A binder for this DUF427 domain-containing protein from Actinomycetota faces a mixed chemical problem: it must cover exposed aromatic and aliphatic side chains while satisfying the charged and polar groups between them. All structures and binding outcomes here are predictions from modelled interfaces, not measurements.

Target: MSNTIELKTHEGLVKVLIGAVVIAESESAIQLLEGNLPACFYFPPGDVSSDLLTASTAVTHCPYKGNARYWHVTVDGVTHEDIVWAYDSPILSVSPIAGYMSFYNNRVQVVGLSK

Starting minibinder, 86 residues: SELAESLANVEAISEEELAKLSPRLRELREEAVARLREAVARGEESDSPIGLAMILYYVVFPQPPVEDFLSPDSPAAEEAVQKFLN

The two are predicted to dock like this:
């Protein structure tokens, strides 16, 4: 098990927005912590607005998390390329995020309850 | 060990990829790799050295979401590595 990556169940509602449009909303998001990097929220795919998503051909590899695949999001006629990723077959230490979708925090607005 | 595997990933980075690093980041990498080698040699068990190895990998091969913050020739990459070395 990797000691450098920590998963925490987030308590409370988390929303992801582009402009005024909610693209994800969940009470079951998983927070991923990676050393000193900014925390990342992973959302169950059922809590993401799939009608706004278009599959991308982009793939990246992480020796710690496995292969990520990507989606574009289209909001109000504007396409935000490669702004969503997911690890479908993550390495065992992060298996709870398998298929969960995450978003670049600097390209979306993330709103959640602090506890 | 997981640290030894992480160091191996960093040491396997080609000179072609390393050539993309800023001169300062190349210098910081040399110090960081030396520190990682010492930690492996003494059997270090703490998480801190693995985090350094991860950052050295990520500045070369960006991962989501870090590629918006870290690139091989950016001040953010230099700052991130320096932070682990401090």
């Amino acid at each position: 098990m990797s000691n450098t990556i920590e998963l925490k169940t987030h308590e409370g509602l988390v929303k992801v927005l582009i402009g005024a449009v909610v693209i994800a909303e969940s009470e079951s998001a998983i927070q991923l912590l990676e050393g000193n990097l900014p925390a990342c929220f992973y959302f169950p795919p059922g809590d993401v607005s799939s009608d706004l998503l278009t599959a991308s051909t982009a793939v990246t590899h992480c020796p710690y998390k496995g292969n990520a695949r990507y989606w574009h999001v289209t909001v109000d006629g504007v396409t935000h390329e490669d702004i969503v990723w997911a690890y479908d077959s993550p390495i065992l230490s992060v298996s709870p995020i398998a298929g969960y979708m995450s978003f670049y925090n600097n390209r979306v607005q993330v709103v959640g309850l602090s506890k | 060990s997981e640290l030894a595997e992480s160091l191996a990933n960093v040491e396997a980075i080609s000179e072609e990829e390393l050539a993309k690093l800023s001169p300062r980041l190349r210098e910081l990498r040399e110090e960081a790799v030396a520190r990682l080698r010492e930690a492996v040699a003494r059997g270090e068990e703490s998480d801190s050295p693995i985090g350094l190895a991860m950052i050295l990998y990520y500045v070369v091969f960006p991962q989501p979401p870090v590629e918006d913050f870290l690139s091989p020739d950016s001040p953010a990459a230099e700052e991130a590595v320096q932070k682990f070395l401090n």

Each trial mutates the incumbent, the best binder so far.

## Trial 1

Q: Binder Tyr58 hydrogen-bonds to target Glu34 and also touches Leu37, Cys62 and Tyr64. Does Y58R strengthen predicted binding?

A: No, it weakens it. No reliable binding mode emerges. Arginine could pair with glutamate, but probably cannot replace the ring's packing.

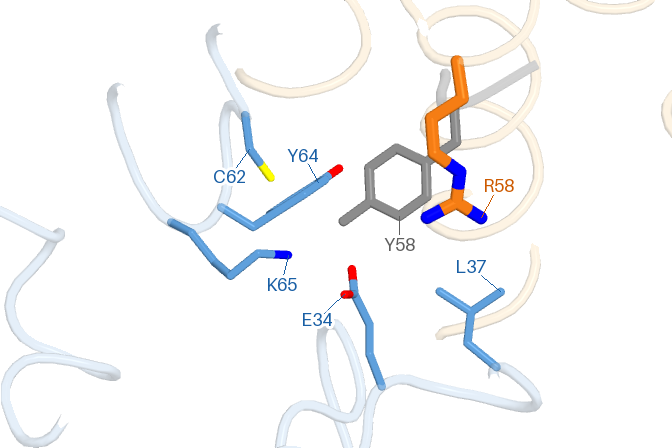
Y58R, old side chain gray and new orange, with target Glu34, Leu37, Cys62 and Tyr64 in blue. Dashes in these pictures mark polar contacts in a single prediction; a bond that most other predictions lack is treated as absent in the text.

## Trial 2

Q: Binder Gln82 makes no lasting target contact. True or false: Q82E would outperform the incumbent.

A: False, they are predicted to tie. Glutamate finds no partner either, likely explaining the indifference.

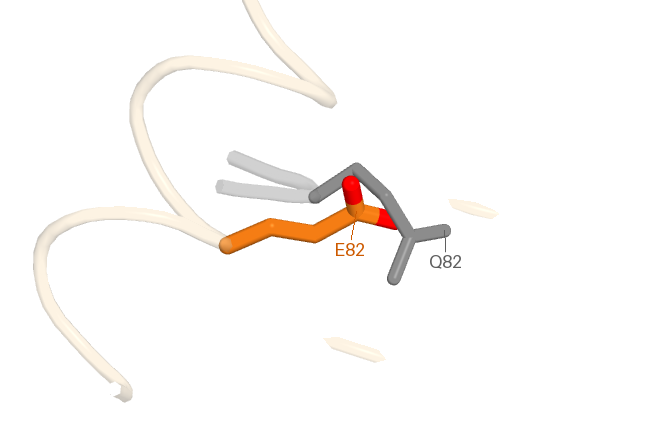
Q82E, with no target residue nearby.

## Trial 3

Q: Binder Leu21 lies in a loop off the interface. How does L21I fare?

A: About equally, by prediction. Isoleucine also stays clear, and contacts lost elsewhere, with target Asn3 and Leu37, apparently cost little.

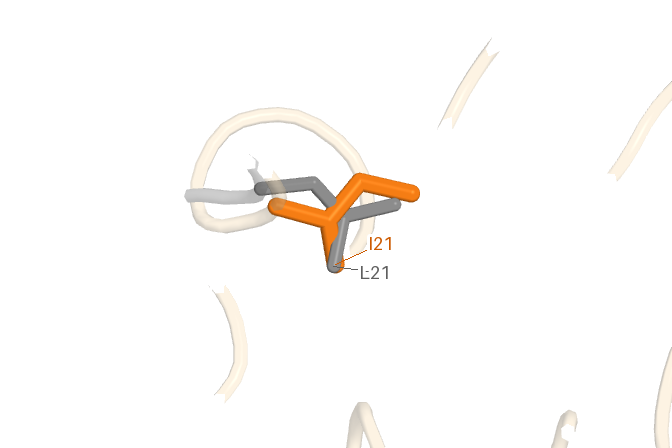
L21I, with no target residue in range.

## Trial 4

Q: Binder Ser6 hydrogen-bonds to target Tyr64, and binder Pro65 rests against target Cys40, Trp85 and Tyr104. Does S6N with P65A tighten the hold?

A: No, predicted binding weakens. The binder's placement becomes uncertain, and either mutation could be responsible.

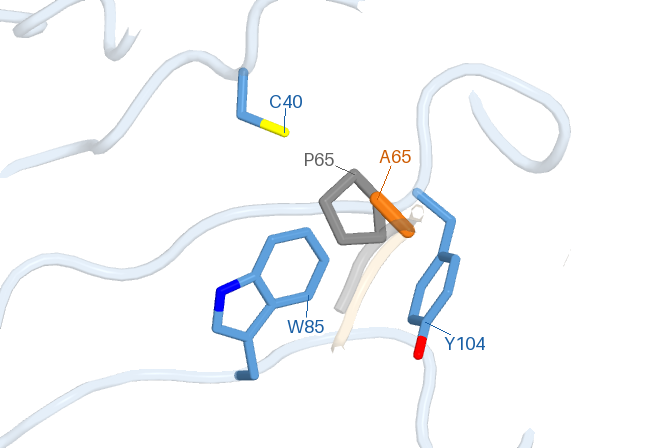
P65A beside target Cys40, Trp85 and Tyr104.

## Trial 5

Q: Binder Met54 touches target Thr4, Glu34 and Tyr64; binder Asp68 meets target Tyr104, hydrogen-bonds to Asn106 and salt-bridges Arg107. True or false: M54L with D68Y would beat the incumbent.

A: False, it is predicted to fall far behind. No dependable complex forms. Leucine's branching or the missing negative charge might explain this.

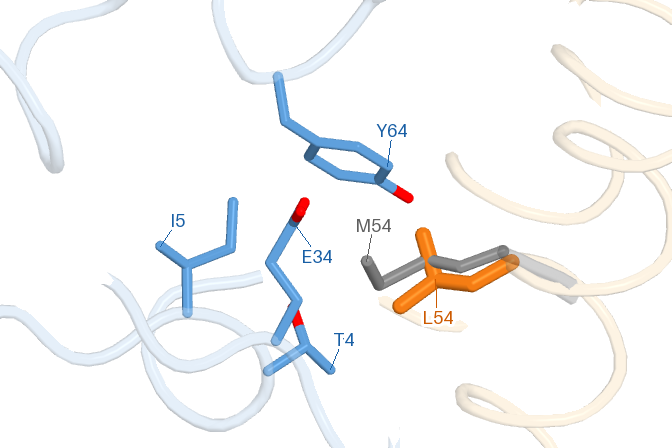
M54L among target Thr4, Ile5, Glu34 and Tyr64.

## Trial 6

Q: Binder Glu2, in the first helix, grazes target Ser2. How does E2R compare with the incumbent?

A: It fares better in the prediction and becomes the incumbent. Arginine only brushes target Asn3, and binder Val66 leaves target Leu37, so contacts do not explain the gain.

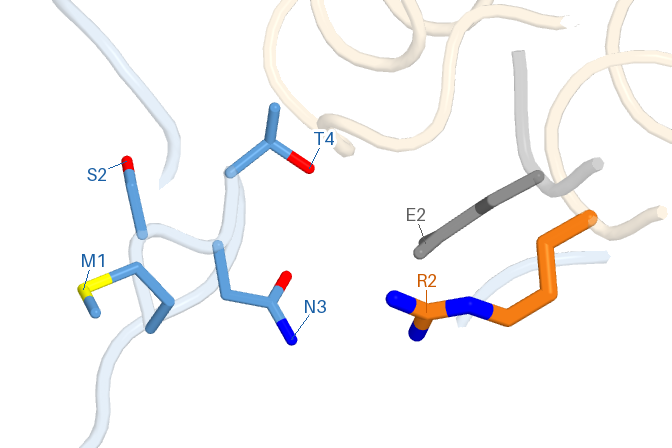
E2R near target Met1, Ser2, Asn3 and Thr4.

## Trial 7

Q: Binder Met54, in the fourth helix, lies against target Thr4, Glu34 and Tyr64. Does M54R strengthen binding?

A: No, modelled binding gets weaker. Arginine salt-bridges target Glu34, hydrogen-bonds to Thr4 and touches Ile5 and Tyr64, while binder Asp68 loses its salt bridge. The new bonds may not repay the cost of burying a charge.

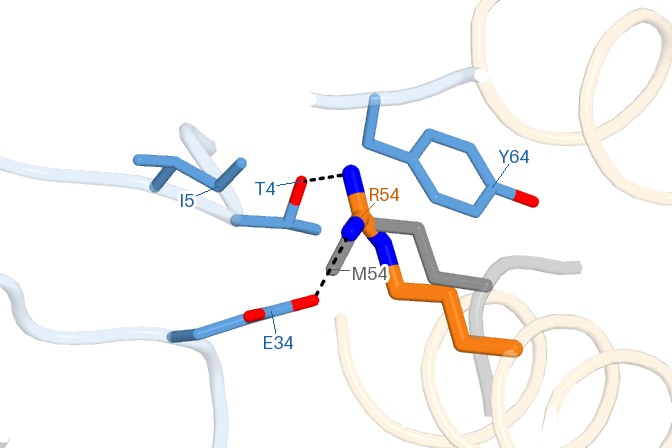
M54R among target Thr4, Ile5, Glu34 and Tyr64.

## Trial 8

Q: Binder Ile50, in the same helix, skims target Thr4 and Tyr64. True or false: I50L would outperform the incumbent.

A: False, it is expected to underperform. Leucine settles against target Thr4 alone, suggesting that isoleucine's shape better suits the space beside Tyr64.

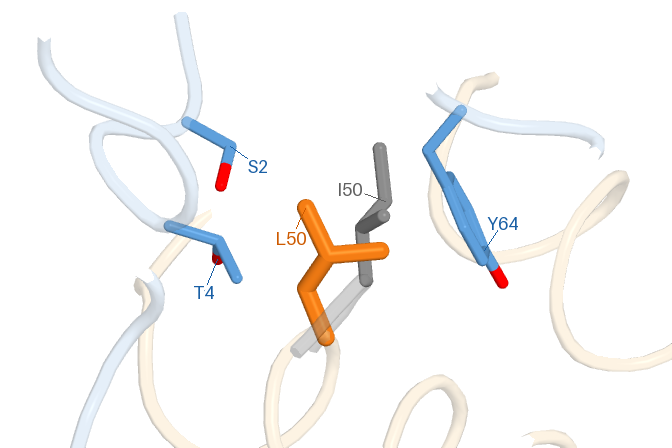
I50L near target Ser2, Thr4 and Tyr64.

## Trial 9

Q: Binder loop residue Glu67 touches and hydrogen-bonds to target Tyr104; binder Pro75, in the fifth helix, has no steady partner. How does E67D with P75E fare?

A: Better, by prediction, and both carry forward. Binder Asp67 keeps both interactions, while Glu75 stays free. Binder Met54 gains a backbone hydrogen bond to target Tyr64, and contact with target Leu37 grows, though contacts with Tyr70 and Asn106 lapse. Either mutation might subtly reseat the binder.

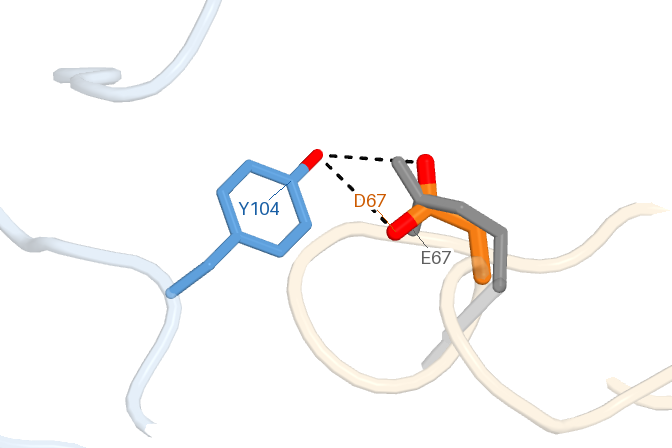
E67D beside target Tyr104.

## Trial 10

Q: Binder Met54 and Tyr58 together cover target Ile5, Glu34, Leu37, Cys62 and Tyr64, with Tyr58 hydrogen-bonding to target Glu34 and Lys65. Does M54L with Y58H improve the grip?

A: No, predicted binding is far weaker. No convincing arrangement appears. Both replacements have shorter reach and may leave gaps, but their effects cannot be separated.

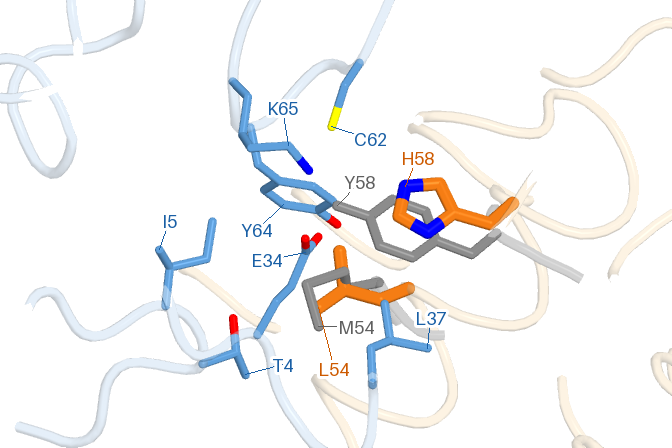
Y58H and M54L with target Ile5, Glu34, Leu37, Tyr64 and Lys65.

## Trial 11

Q: Binder Arg2 now lacks a steady contact, and binder Phe69 leans on target Pro38. True or false: R2K with F69M would beat the incumbent.

A: False, it is predicted to do far worse. Lysine stays unengaged, methionine scarcely reaches target Pro38, and binder Asp68 trades its salt bridge for a hydrogen bond to target Asn106. Losing the ring may unsettle the loop, though R2K could contribute.

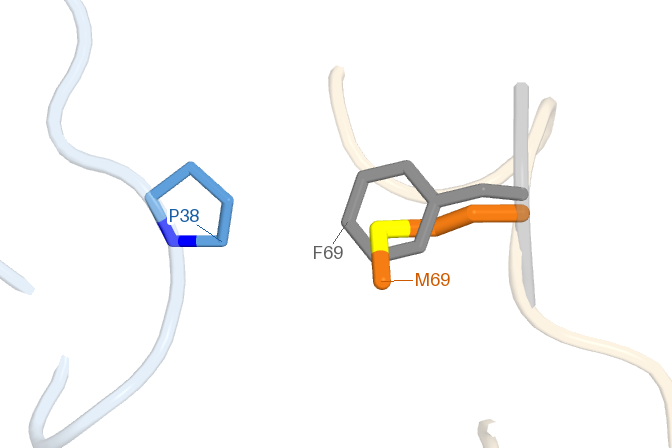
F69M beside target Pro38.

## Trial 12

Q: Binder Met54 now touches target Ile5, Glu34 and Tyr64, with a backbone hydrogen bond to the last. How does M54R fare in this incumbent?

A: Far worse, in the model. The binder shifts, and arginine touches only target Tyr64. Again, this position seems to suit a neutral side chain.

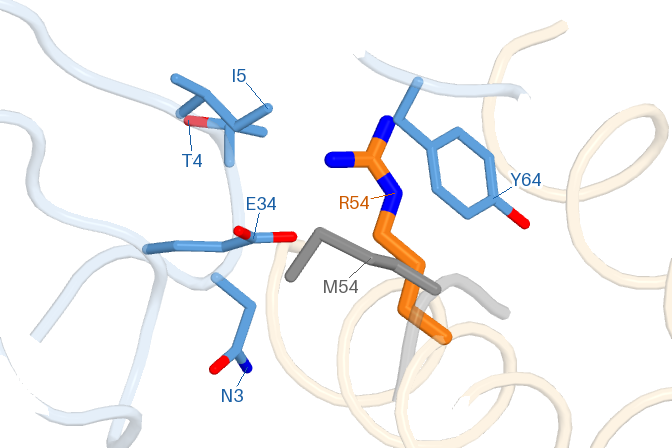
M54R with target Thr4, Ile5, Glu34 and Tyr64.

## Trial 13

Q: Binder loop residue Pro64 nestles against target Trp85 and Tyr104. Does P64F strengthen binding?

A: No, computed binding weakens greatly. The binder has no clear placement. These aromatics probably accommodate a compact, rigid proline better than a bulky phenyl ring.

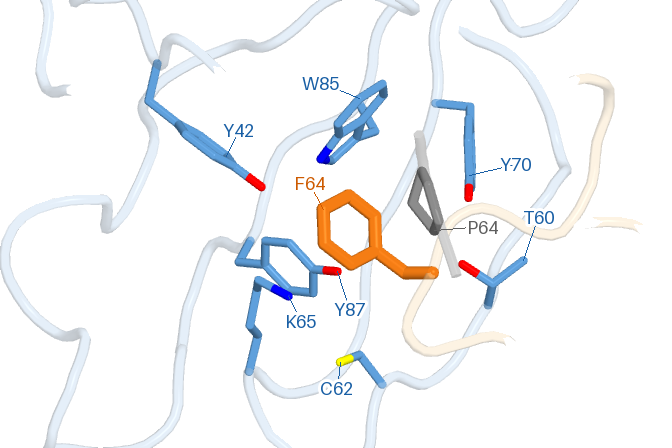
P64F among target Tyr42, Tyr70, Trp85 and Tyr87.

## Trial 14

Q: Binder Asp67 touches and hydrogen-bonds to target Tyr104, while binder Phe69 meets target Pro38. True or false: D67S with F69Y would outperform the incumbent.

A: False, a tie is predicted. Serine keeps the hydrogen bond and tyrosine the ring contact, which may be what matters. Renewed contacts with target Tyr70 and Asn106 bring no net advantage.

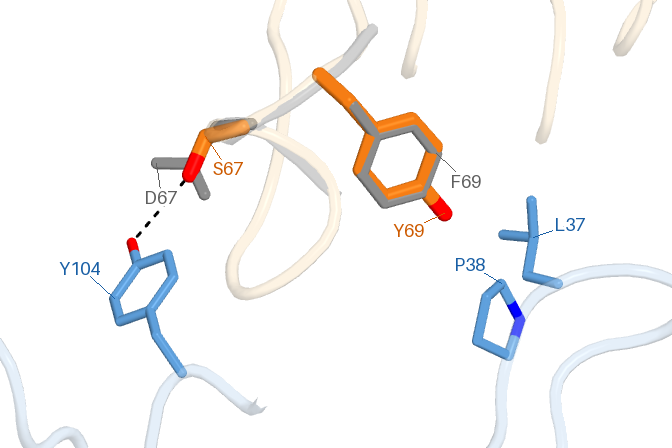
D67S and F69Y near target Leu37, Pro38 and Tyr104.

## Trial 15

Q: Binder Ile55, in the fourth helix, presses against target Leu37. How does I55V fare?

A: Worse, by prediction. Valine, one carbon smaller, hardly reaches that leucine. The lost hydrophobic packing likely outweighs new contacts elsewhere with target Asn36 and Asn106.

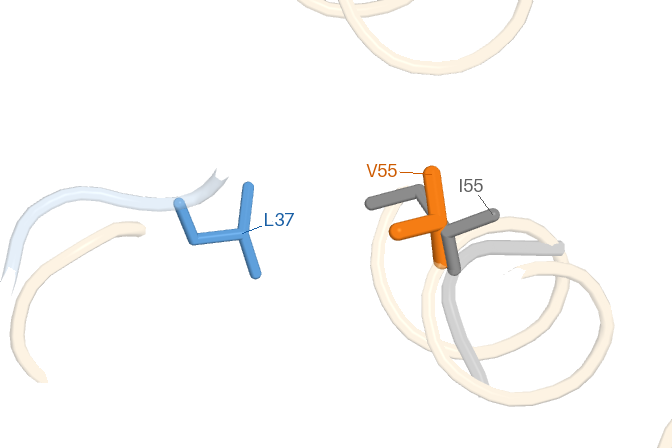
I55V beside target Leu37.

## Trial 16

Q: Binder Pro64 contacts target Trp85 and Tyr104, and binder Asp67 hydrogen-bonds to the latter. Does P64K with D67W tighten the hold?

A: No, expected binding is far weaker. The modelled complex is unreliable. Losing proline is a plausible cause, given P64F, but tryptophan's bulk may also hurt.

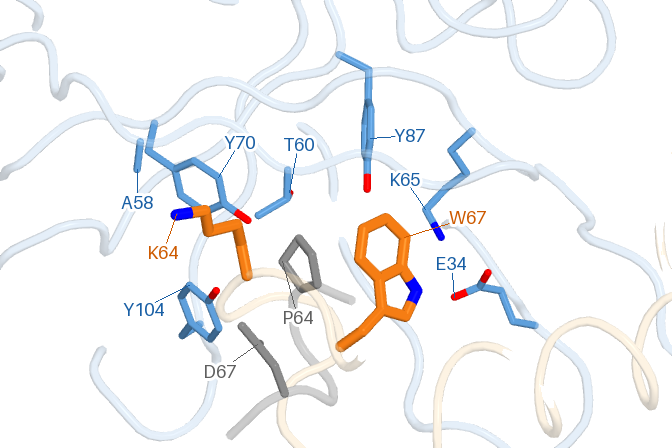
P64K and D67W laid onto the incumbent's pose, near target Lys65, Tyr70, Tyr87 and Tyr104.

## Trial 17

Q: Binder Lys83, in the fifth helix, meets target Asn36 through packing and a backbone hydrogen bond. True or false: K83T would beat the incumbent.

A: False, it is predicted to underperform. Threonine only grazes that asparagine, and binder Met54 loses its backbone hydrogen bond. A short, branched residue probably offers less reach and poorer helix support.

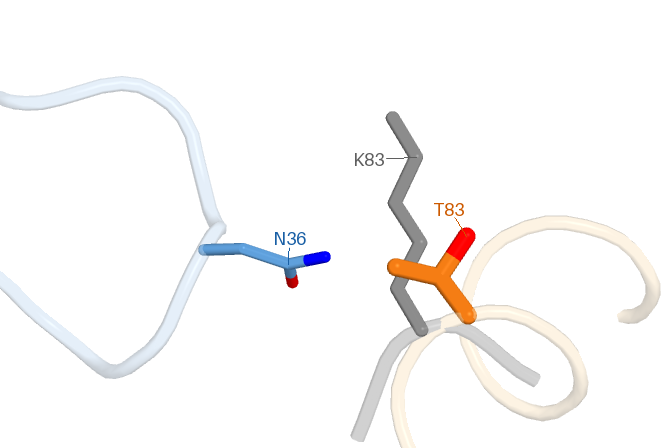
K83T beside target Asn36.

## Trial 18

Q: Binder loop residue Pro65 sits against target Cys40, Trp85 and Tyr104. How does P65G fare?

A: Better, by prediction, and it is kept. Glycine merely brushes the two aromatics. Binder Pro64 exchanges target Tyr104 for Tyr70, and binder Asp68 regains target Asn106. Glycine may let the loop resettle in ways alanine cannot, although P65A is never tested alone.

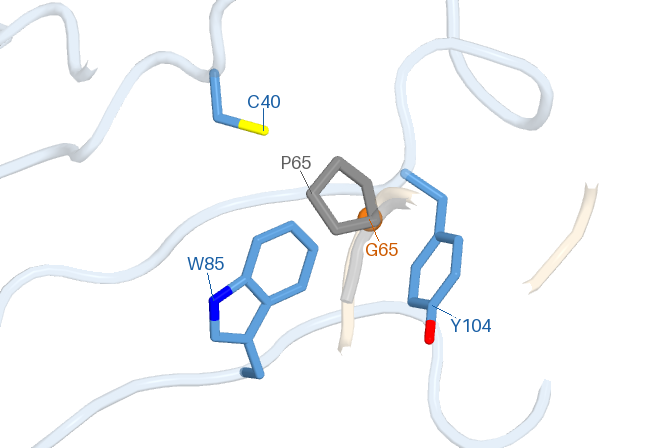
P65G beside target Cys40, Trp85 and Tyr104.

## What the target wants

The best design carries E2R, P65G, E67D and P75E, and is predicted to bind far better than the start.

Final sequence: SRLAESLANVEAISEEELAKLSPRLRELREEAVARLREAVARGEESDSPIGLAMILYYVVFPQPGVDDFLSPDSEAAEEAVQKFLN

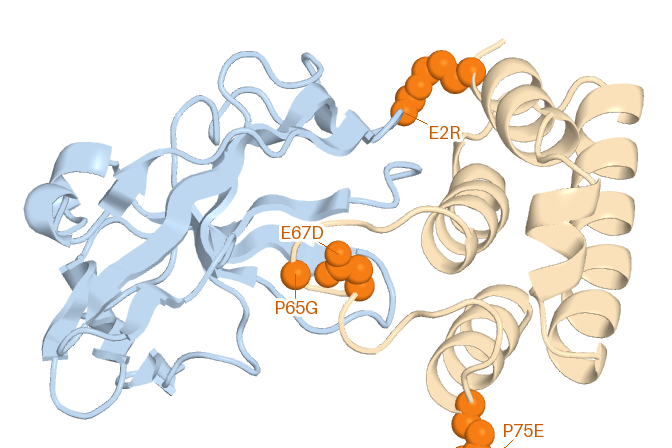
The final complex, target pale blue and binder pale orange, with changed side chains as orange spheres.

The predictions favor a largely hydrophobic face on the binder's fourth helix: Ile50 and flexible Met54 against target Tyr64, Ile55 against target Leu37, and Tyr58 combining ring packing with hydrogen bonds to target Glu34 and Lys65.

In the binder's loop, they favor proline at 64 against target Trp85, glycine at 65, a small hydrogen-bonding residue at 67 and, less certainly, aspartate at 68 facing target Arg107 and an aromatic at 69. At the binder's edges, they prefer Arg2 to glutamate and Lys83 to threonine.

They disfavor arginine at binder positions 54 and 58 despite the target's nearby glutamate, a smaller residue at 55, and bulk at 64. Fitting this surface appears to matter more than adding charged partners.